The target was a BrnT family toxin from Pseudomonadota.

Target sequence: MDISFDEAKRLLTLQHRGLDFAEAGKIFDGTEFTWQDDRQDYGETRFNTFGSLDGRLVAITWTIRDDTRRIISMRKANDREQARYRRELG

Starting binder, a 65-residue minibinder: QPLTDEERTDRIFDRVLELLGKVAAGEPAAQRELERAIAEFIRRLERRLKGPLARTFKEVIAARQ

Predicted complex (target, then binder):
């Protein structure tokens, strides 16, 4: 499934976090962990994925739009999330 | 555990991204909220001696409008 995103959000995230939305596809390599986000009615279904990007554990929020994974946000995983991911990976 | 200043700045960044989407969807109240969130984010970057990043951020936002 292809990746899509808002270019302004991509540039802002690259500058602030050093993470590029365009590389999000690397995270979906079979070692990732995905769950549906149900905290808020966004008017669309949102998913959260933990995965590795070039050796760094990241968390992405995305939705399905026009047969793509539309990246909404991307950030580094915090210590608690990293511990959970390591347990799941085993 | 209390959030660090960096973590609070990072949460404001997530708020900016969410508000950019709401403005694009035509929610008029979101524009004022976006402007406030951008100003707070920039102020925190400048206080942390990240002036070049703050200037780049302002330029990208301005180009979107």
């Amino acid at each position: 499934m292809d990746i899509s995103f808002d270019e302004a959000k991509r540039l802002l995230t690259l500058q602030h976090r050093g993470l590029d939305f365009a590389e999000a596809g690397k995270i979906f390599d079979g070692t990732e962990f995905t769950w549906q986000d149900d905290r808020q009615d966004y008017g669309e279904t949102r998913f959260n994925t933990f995965g590795s990007l070039d050796g760094r554990l990241v968390a992405i929020t995305w939705t399905i739009r026009d047969d793509t994974r539309r990246i909404i946000s991307m950030r580094k995983a915090n210590d608690r999330e990293q511990a959970r991911y390591r347990r799941e990976l085993g | 555990q209390p959030l660090t200043d960096e973590e609070r700045t990072d949460r404001i960044f997530d708020r900016v991204l969410e508000l950019l989407g709401k403005v694009a969807a035509g929610e008029p109240a979101a524009q004022r909220e976006l402007e406030r969130a951008i100003a707070e984010f920039i102020r925190r970057l400048e206080r942390r001696l990240k002036g070049p990043l703050a200037r780049t951020f302002k330029e990208v936002i301005a180009a979107r409008q």

All structures were computed rather than measured, as was every judgment of whether a change raised, lowered or preserved binding.

In the first trial, Asp14Trp weakened predicted affinity for the target. Asp14, on binder helix 1, had formed a salt bridge with target Arg17, whereas the tryptophan variant could not be placed reliably on the target. A bulky indole was probably a poor substitute for a small polar group beside this arginine. The starting sequence remained the working design.

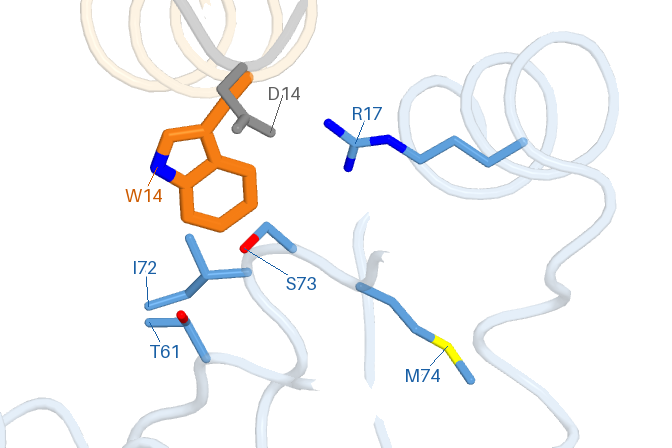
Asp14Trp overlaid on the earlier pose near target Arg17, Ile72 and Ser73, with the old side chain gray, the new one orange and target residues blue. Here and below, any dashes link polar atoms that lie close in one sampled model; a bond that most other predictions lack is treated as absent in the text.

Thr9Tyr/Gly21Glu weakened the modelled interaction and was dropped. Both helix 1 positions had been marginal, with Thr9 grazing target His16 and Gly21 grazing target Lys9. With larger side chains at both sites, no dependable binding mode emerged, so the loss could not be assigned to either change.

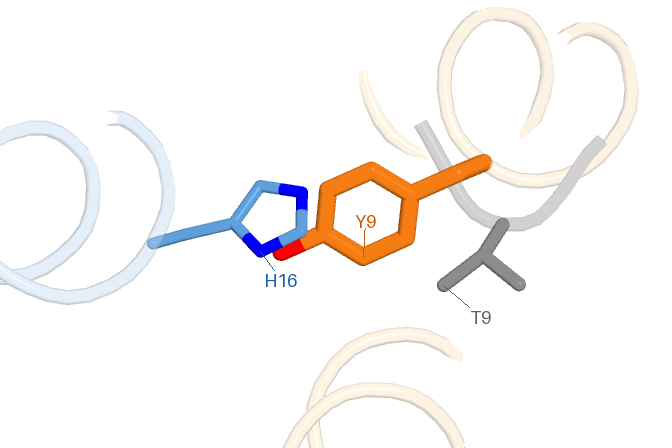
Thr9Tyr overlaid on the earlier pose beside target His16.

With Gly21Asp, predicted target engagement improved greatly. Where glycine had only brushed target Lys9, the aspartate lay against it and formed a salt bridge, although a backbone hydrogen bond between binder Leu17 and the same lysine was lost. Pairing a carboxylate with the lysine's positive charge apparently more than repaid that cost. The change entered the working design.

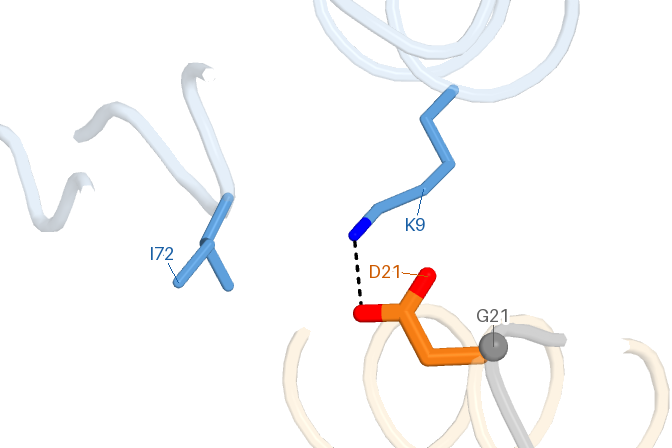
Gly21Asp with target Lys9 and Ile72.

Phe13Asn/Asp14Trp sharply weakened predicted binding. On helix 1, Phe13 had nestled against target Leu12, Thr13, His16 and Arg17, next to the salt bridge from binder Asp14 to that arginine. The variant had no well-defined position on the target. Asparagine would supply little of the ring's nonpolar surface, but Asp14Trp had already been unfavorable alone, and their shares of the loss were not resolved.

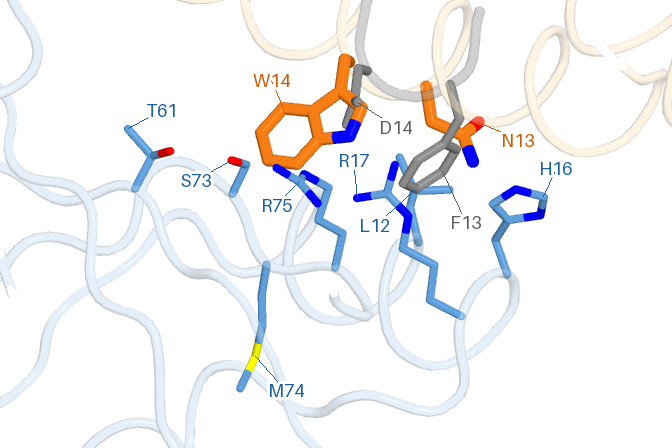
Phe13Asn/Asp14Trp overlaid on the earlier pose near target Leu12, His16, Arg17 and Ser73.

Lys22Ile/Phe57Ile amounted to a downgrade in computed binding. Lys22 on helix 1 had only just reached target Tyr42, while Phe57 on helix 3 had rested on target Leu12. Neither isoleucine kept a consistent contact with the target. Although hydrophobic, isoleucine may have been too short to stand in for the ring at position 57, but an effect at position 22 could not be excluded.

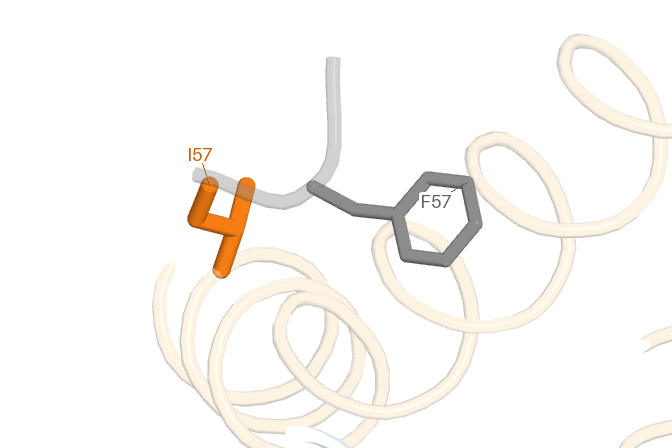
Phe57Ile, with the old binder overlaid on the new pose and no target residue near enough to be drawn.

Asp10Tyr greatly lowered predicted affinity. Asp10 on helix 1 had made a hydrogen bond to target His16, plus a backbone hydrogen bond and a salt bridge with target Arg17. With tyrosine there, the arrangement of the complex became uncertain. A large, neutral ring presumably could not reproduce this compact polar network, though the trial did not separate size from charge.

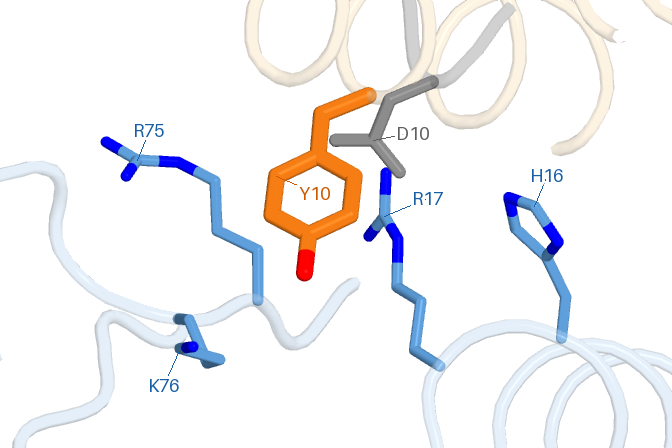
Asp10Tyr with target His16, Arg17, Arg75 and Lys76.

Asp10Gln/Phe57Val made the modelled interaction much weaker. It removed both the charge that Asp10 had presented to target Arg17 and the ring that Phe57 had laid against target Leu12. No trustworthy placement was obtained from which to read new contacts, and either change could have contributed.

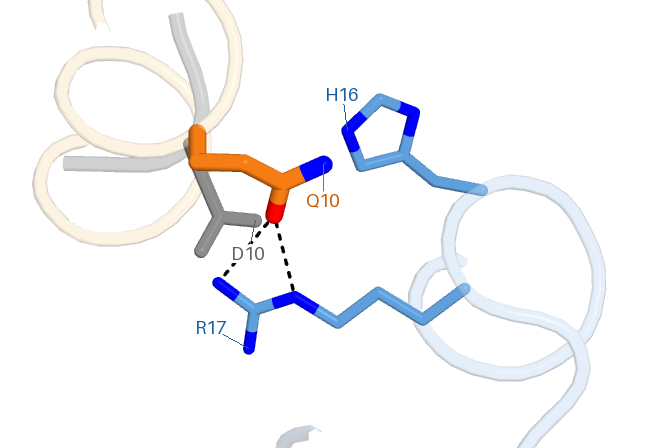
Asp10Gln, from the double variant, with target His16 and Arg17.

For Leu20Val/Lys22Asp, predicted engagement fell far below that of the working design. On helix 1, Leu20 had lightly touched target Lys9 and Leu12, and the valine settled against Lys9. Asp22 lacked the faint contact that Lys22 had made with target Tyr42. These small differences did not explain so large a loss. Both new residues generally favor helices less than those they replaced, which offered one possible cause.

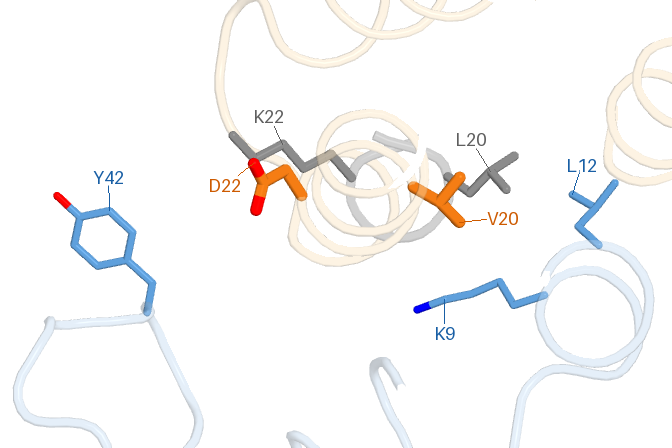
Leu20Val/Lys22Asp with target Lys9, Leu12 and Tyr42.

Asp10Gln alone severely weakened predicted binding. The glutamine kept the hydrogen bond to target His16 and the backbone hydrogen bond to target Arg17, but the salt bridge to that arginine became a neutral amide's hydrogen bond. Because the partners were otherwise preserved, the result suggested that the negative charge at binder position 10 mattered in itself. Asp10 was retained.

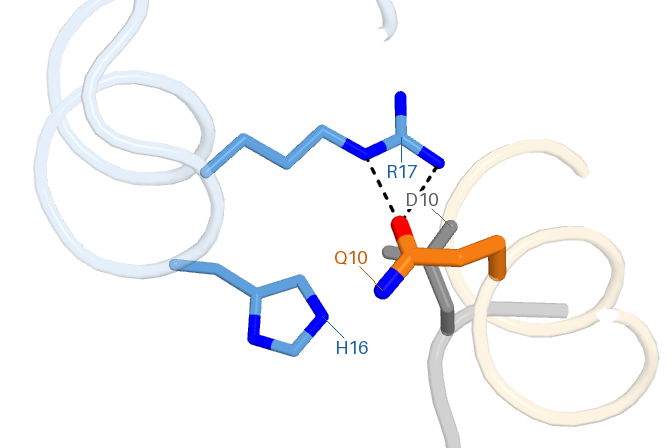
Asp10Gln as a single change, with target His16 and Arg17.

Glu18Asp/Asp21Glu was a large step down in computed binding, despite conserving both charges on helix 1. Glu18 had no persistent target contact in the working design, and Asp18 only skimmed target Arg46. Glu21 kept the packing and salt bridge with target Lys9. However, the binder shifted, losing the hydrogen bond from Asp10 to target His16 and the contacts of Phe57 and Val60 with target Leu12. The extra methylene at position 21 may have preserved one ion pair at the expense of the overall fit, although that change was not tested alone.

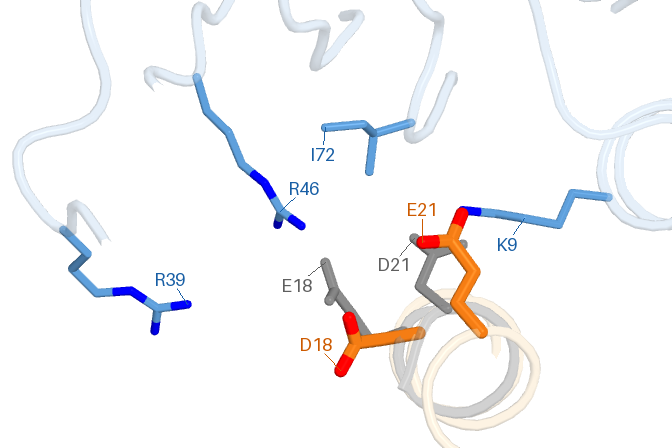
Glu18Asp/Asp21Glu with target Lys9, Arg39, Arg46 and Ile72.

Phe13Tyr/Val60Ala lowered expected affinity by a wide margin. Phe13 had fitted among target Leu12, Thr13, His16 and Arg17, and Val60 on helix 3 had covered target Ala8 and Leu12. The variant yielded no reliable complex. An added hydroxyl might have been hard to accommodate at position 13, and alanine would offer less hydrophobic surface at position 60, but the two effects could not be told apart.

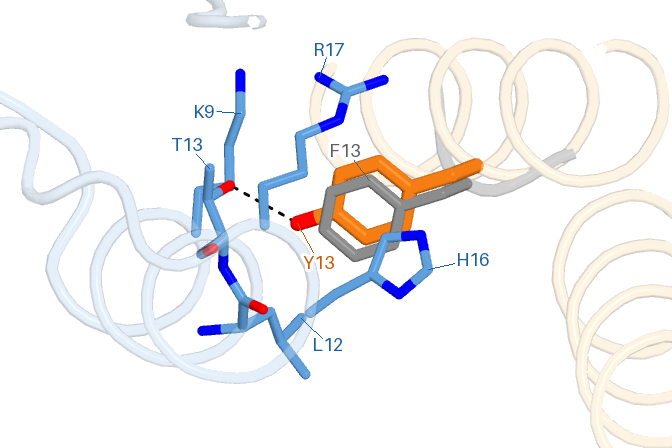
Phe13Tyr with target Lys9, Leu12, Thr13, His16 and Arg17.

Phe41Asn greatly weakened the predicted interaction. Phe41 had reached from helix 2 to lie against target His16, and with asparagine the binder's placement was no longer secure. A polar amide probably suited this site poorly, whether because it removed nonpolar cover from the histidine or because it disturbed packing between the binder's own helices. The working design still carried only Gly21Asp.

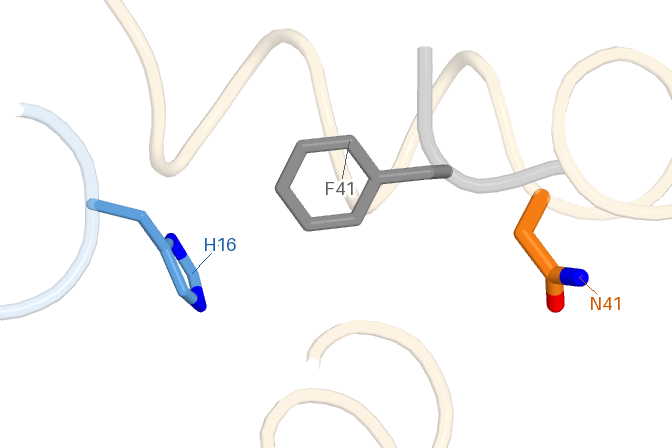
Phe41Asn overlaid on the earlier pose beside target His16.

With Asp14Gln/Arg48Ala, modelled engagement improved on the working design. Position 14 exchanged its salt bridge with target Arg17 for hydrogen bonds to target Arg17 and Ser73, the latter on a strand. Position 48, on helix 2, had no lasting target contact before or after. Glutamine's longer reach and its ability to both donate and accept hydrogen bonds may have helped, but an indirect benefit from Arg48Ala remained possible. Both changes were carried forward.

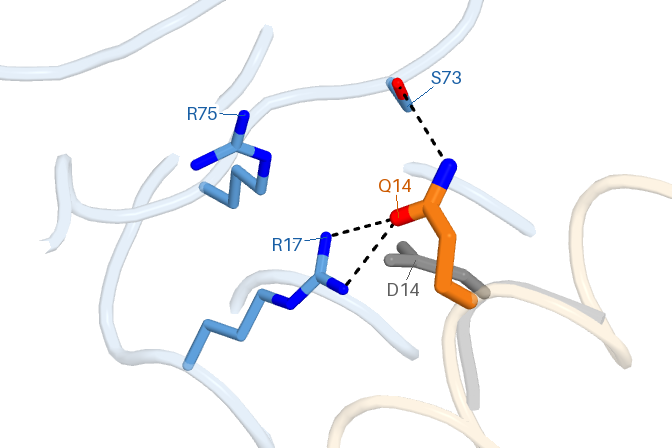
Asp14Gln with target Arg17, Ser73 and Arg75.

Phe13Trp/Phe57Val strongly reduced predicted binding. The two phenylalanines had shared target Leu12, with Phe13 also meeting target Thr13, His16 and Arg17, and the variant could not be positioned with confidence. Tryptophan may have crowded the first site while valine underfilled the second, though neither change was isolated.

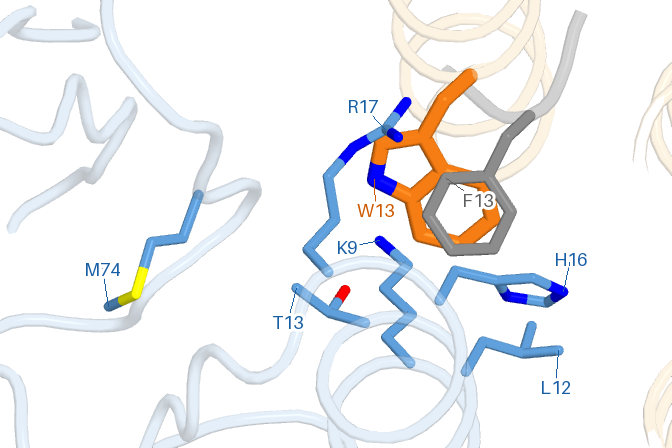
Phe13Trp with target Lys9, Leu12, Thr13, His16, Arg17 and Met74.

Thr56Tyr/Phe57Tyr, on helix 3, was a major downgrade in computed binding. Tyr56 leaned on target Gln15 as threonine had. Tyr57 kept the contact with target Leu12, added one with target Gln15 and formed a hydrogen bond to the backbone of target His16. The contacts therefore did not account for the loss, and showed that a richer-looking interface need not be predicted to bind better. Neither change was kept.

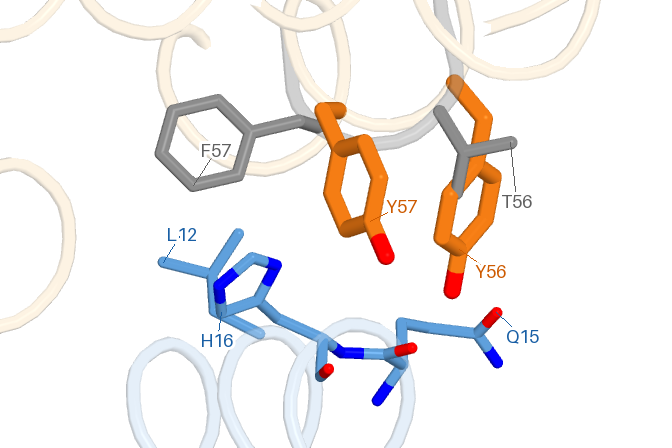
Thr56Tyr/Phe57Tyr with target Leu12, Gln15 and His16.

Val60Ile/Arg64His, also on helix 3, raised predicted affinity. Val60 had contacted target Ala8 and Leu12, whereas isoleucine lay across target Leu11 and Leu12. His64 stayed against target Ala8 but gave up the arginine's salt bridge with target Asp6, suggesting that this ion pair was dispensable. The larger aliphatic side chain may have fitted the two leucines better, although the gain could be credited only to the pair. Both changes joined the working design.

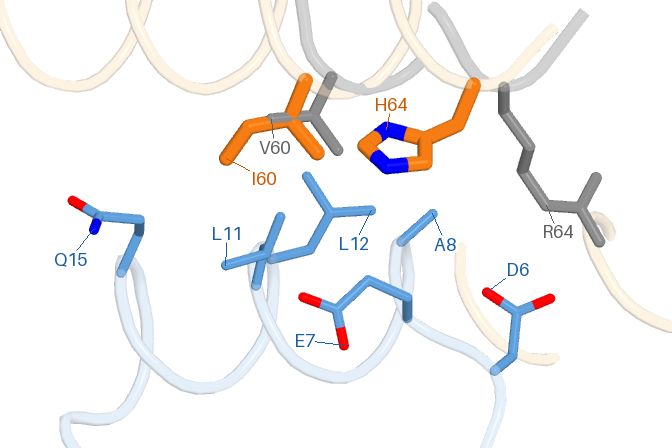
Val60Ile/Arg64His with target Asp6, Ala8, Leu11 and Leu12.

Phe41Val/His64Phe left the modelled interaction about the same. Val41 on helix 2 lost the phenylalanine's contact with target His16, and the hydrogen bond from binder Asp10 to that histidine also disappeared. Meanwhile, Phe64 spread across target Glu7, Ala8 and Leu11, where histidine had met only Ala8. A gain at one site may have offset a loss at the other, or both effects may have been small. The working design was left as it stood.

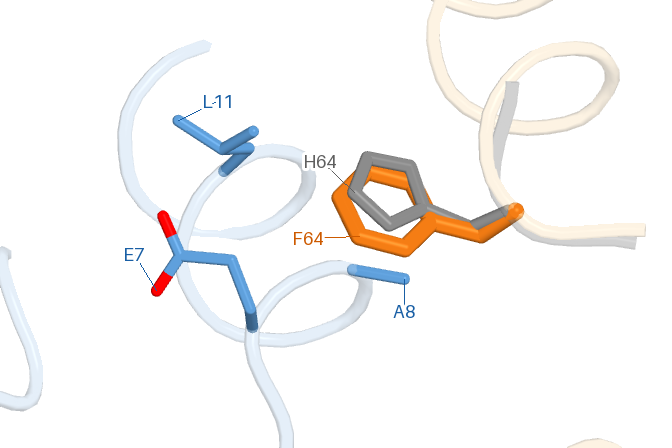
His64Phe with target Glu7, Ala8 and Leu11.

The best design overall thus carried Asp14Gln/Gly21Asp/Arg48Ala/Val60Ile/Arg64His. It was predicted to bind far better than the starting sequence, and its interface was modelled with confidence.

Final sequence: QPLTDEERTDRIFQRVLELLDKVAAGEPAAQRELERAIAEFIRRLERALKGPLARTFKEIIAAHQ

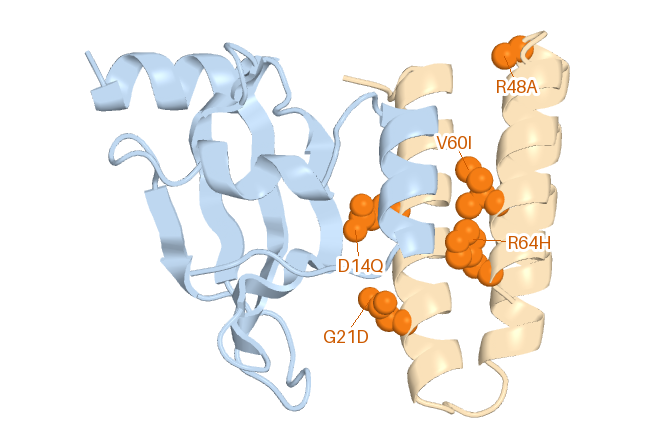
The whole final complex, with the target pale blue, the binder pale orange and the side chains that differ from the start shown as orange spheres.

Taken together, the predictions favored a binder that covered the target's helical surface from Ala8 to Arg17 with nonpolar side chains and met its basic residues with short acidic ones. On binder helix 1, Asp10 paired with target Arg17 and hydrogen-bonded to target His16, while Asp21 paired with target Lys9, which binder Leu17 also contacted. Single changes supported both aspartates. Between them, Phe13 sat against target Leu12, Thr13, His16 and Arg17, and position 14 accepted a neutral, polar glutamine that hydrogen-bonded to target Arg17.

On the other helices, the favored design placed Phe41 against target His16, Leu53 and Thr56 against target Gln15, and Phe57, Ile60 and Ile61 around target Leu12, with Ile60 also reaching target Leu11. Binder position 64 rested on target Ala8 and did not appear to need a salt bridge.

The predictions disfavored glutamine or tyrosine at binder position 10, tryptophan at 14 and asparagine at 41. Every replacement of Phe13 or Phe57 also fared worse, though always alongside another change. Even conservative substitutions called for caution, since exchanging the lengths of the acidic side chains at positions 18 and 21 kept the salt bridge to target Lys9 but displaced the binder in the model.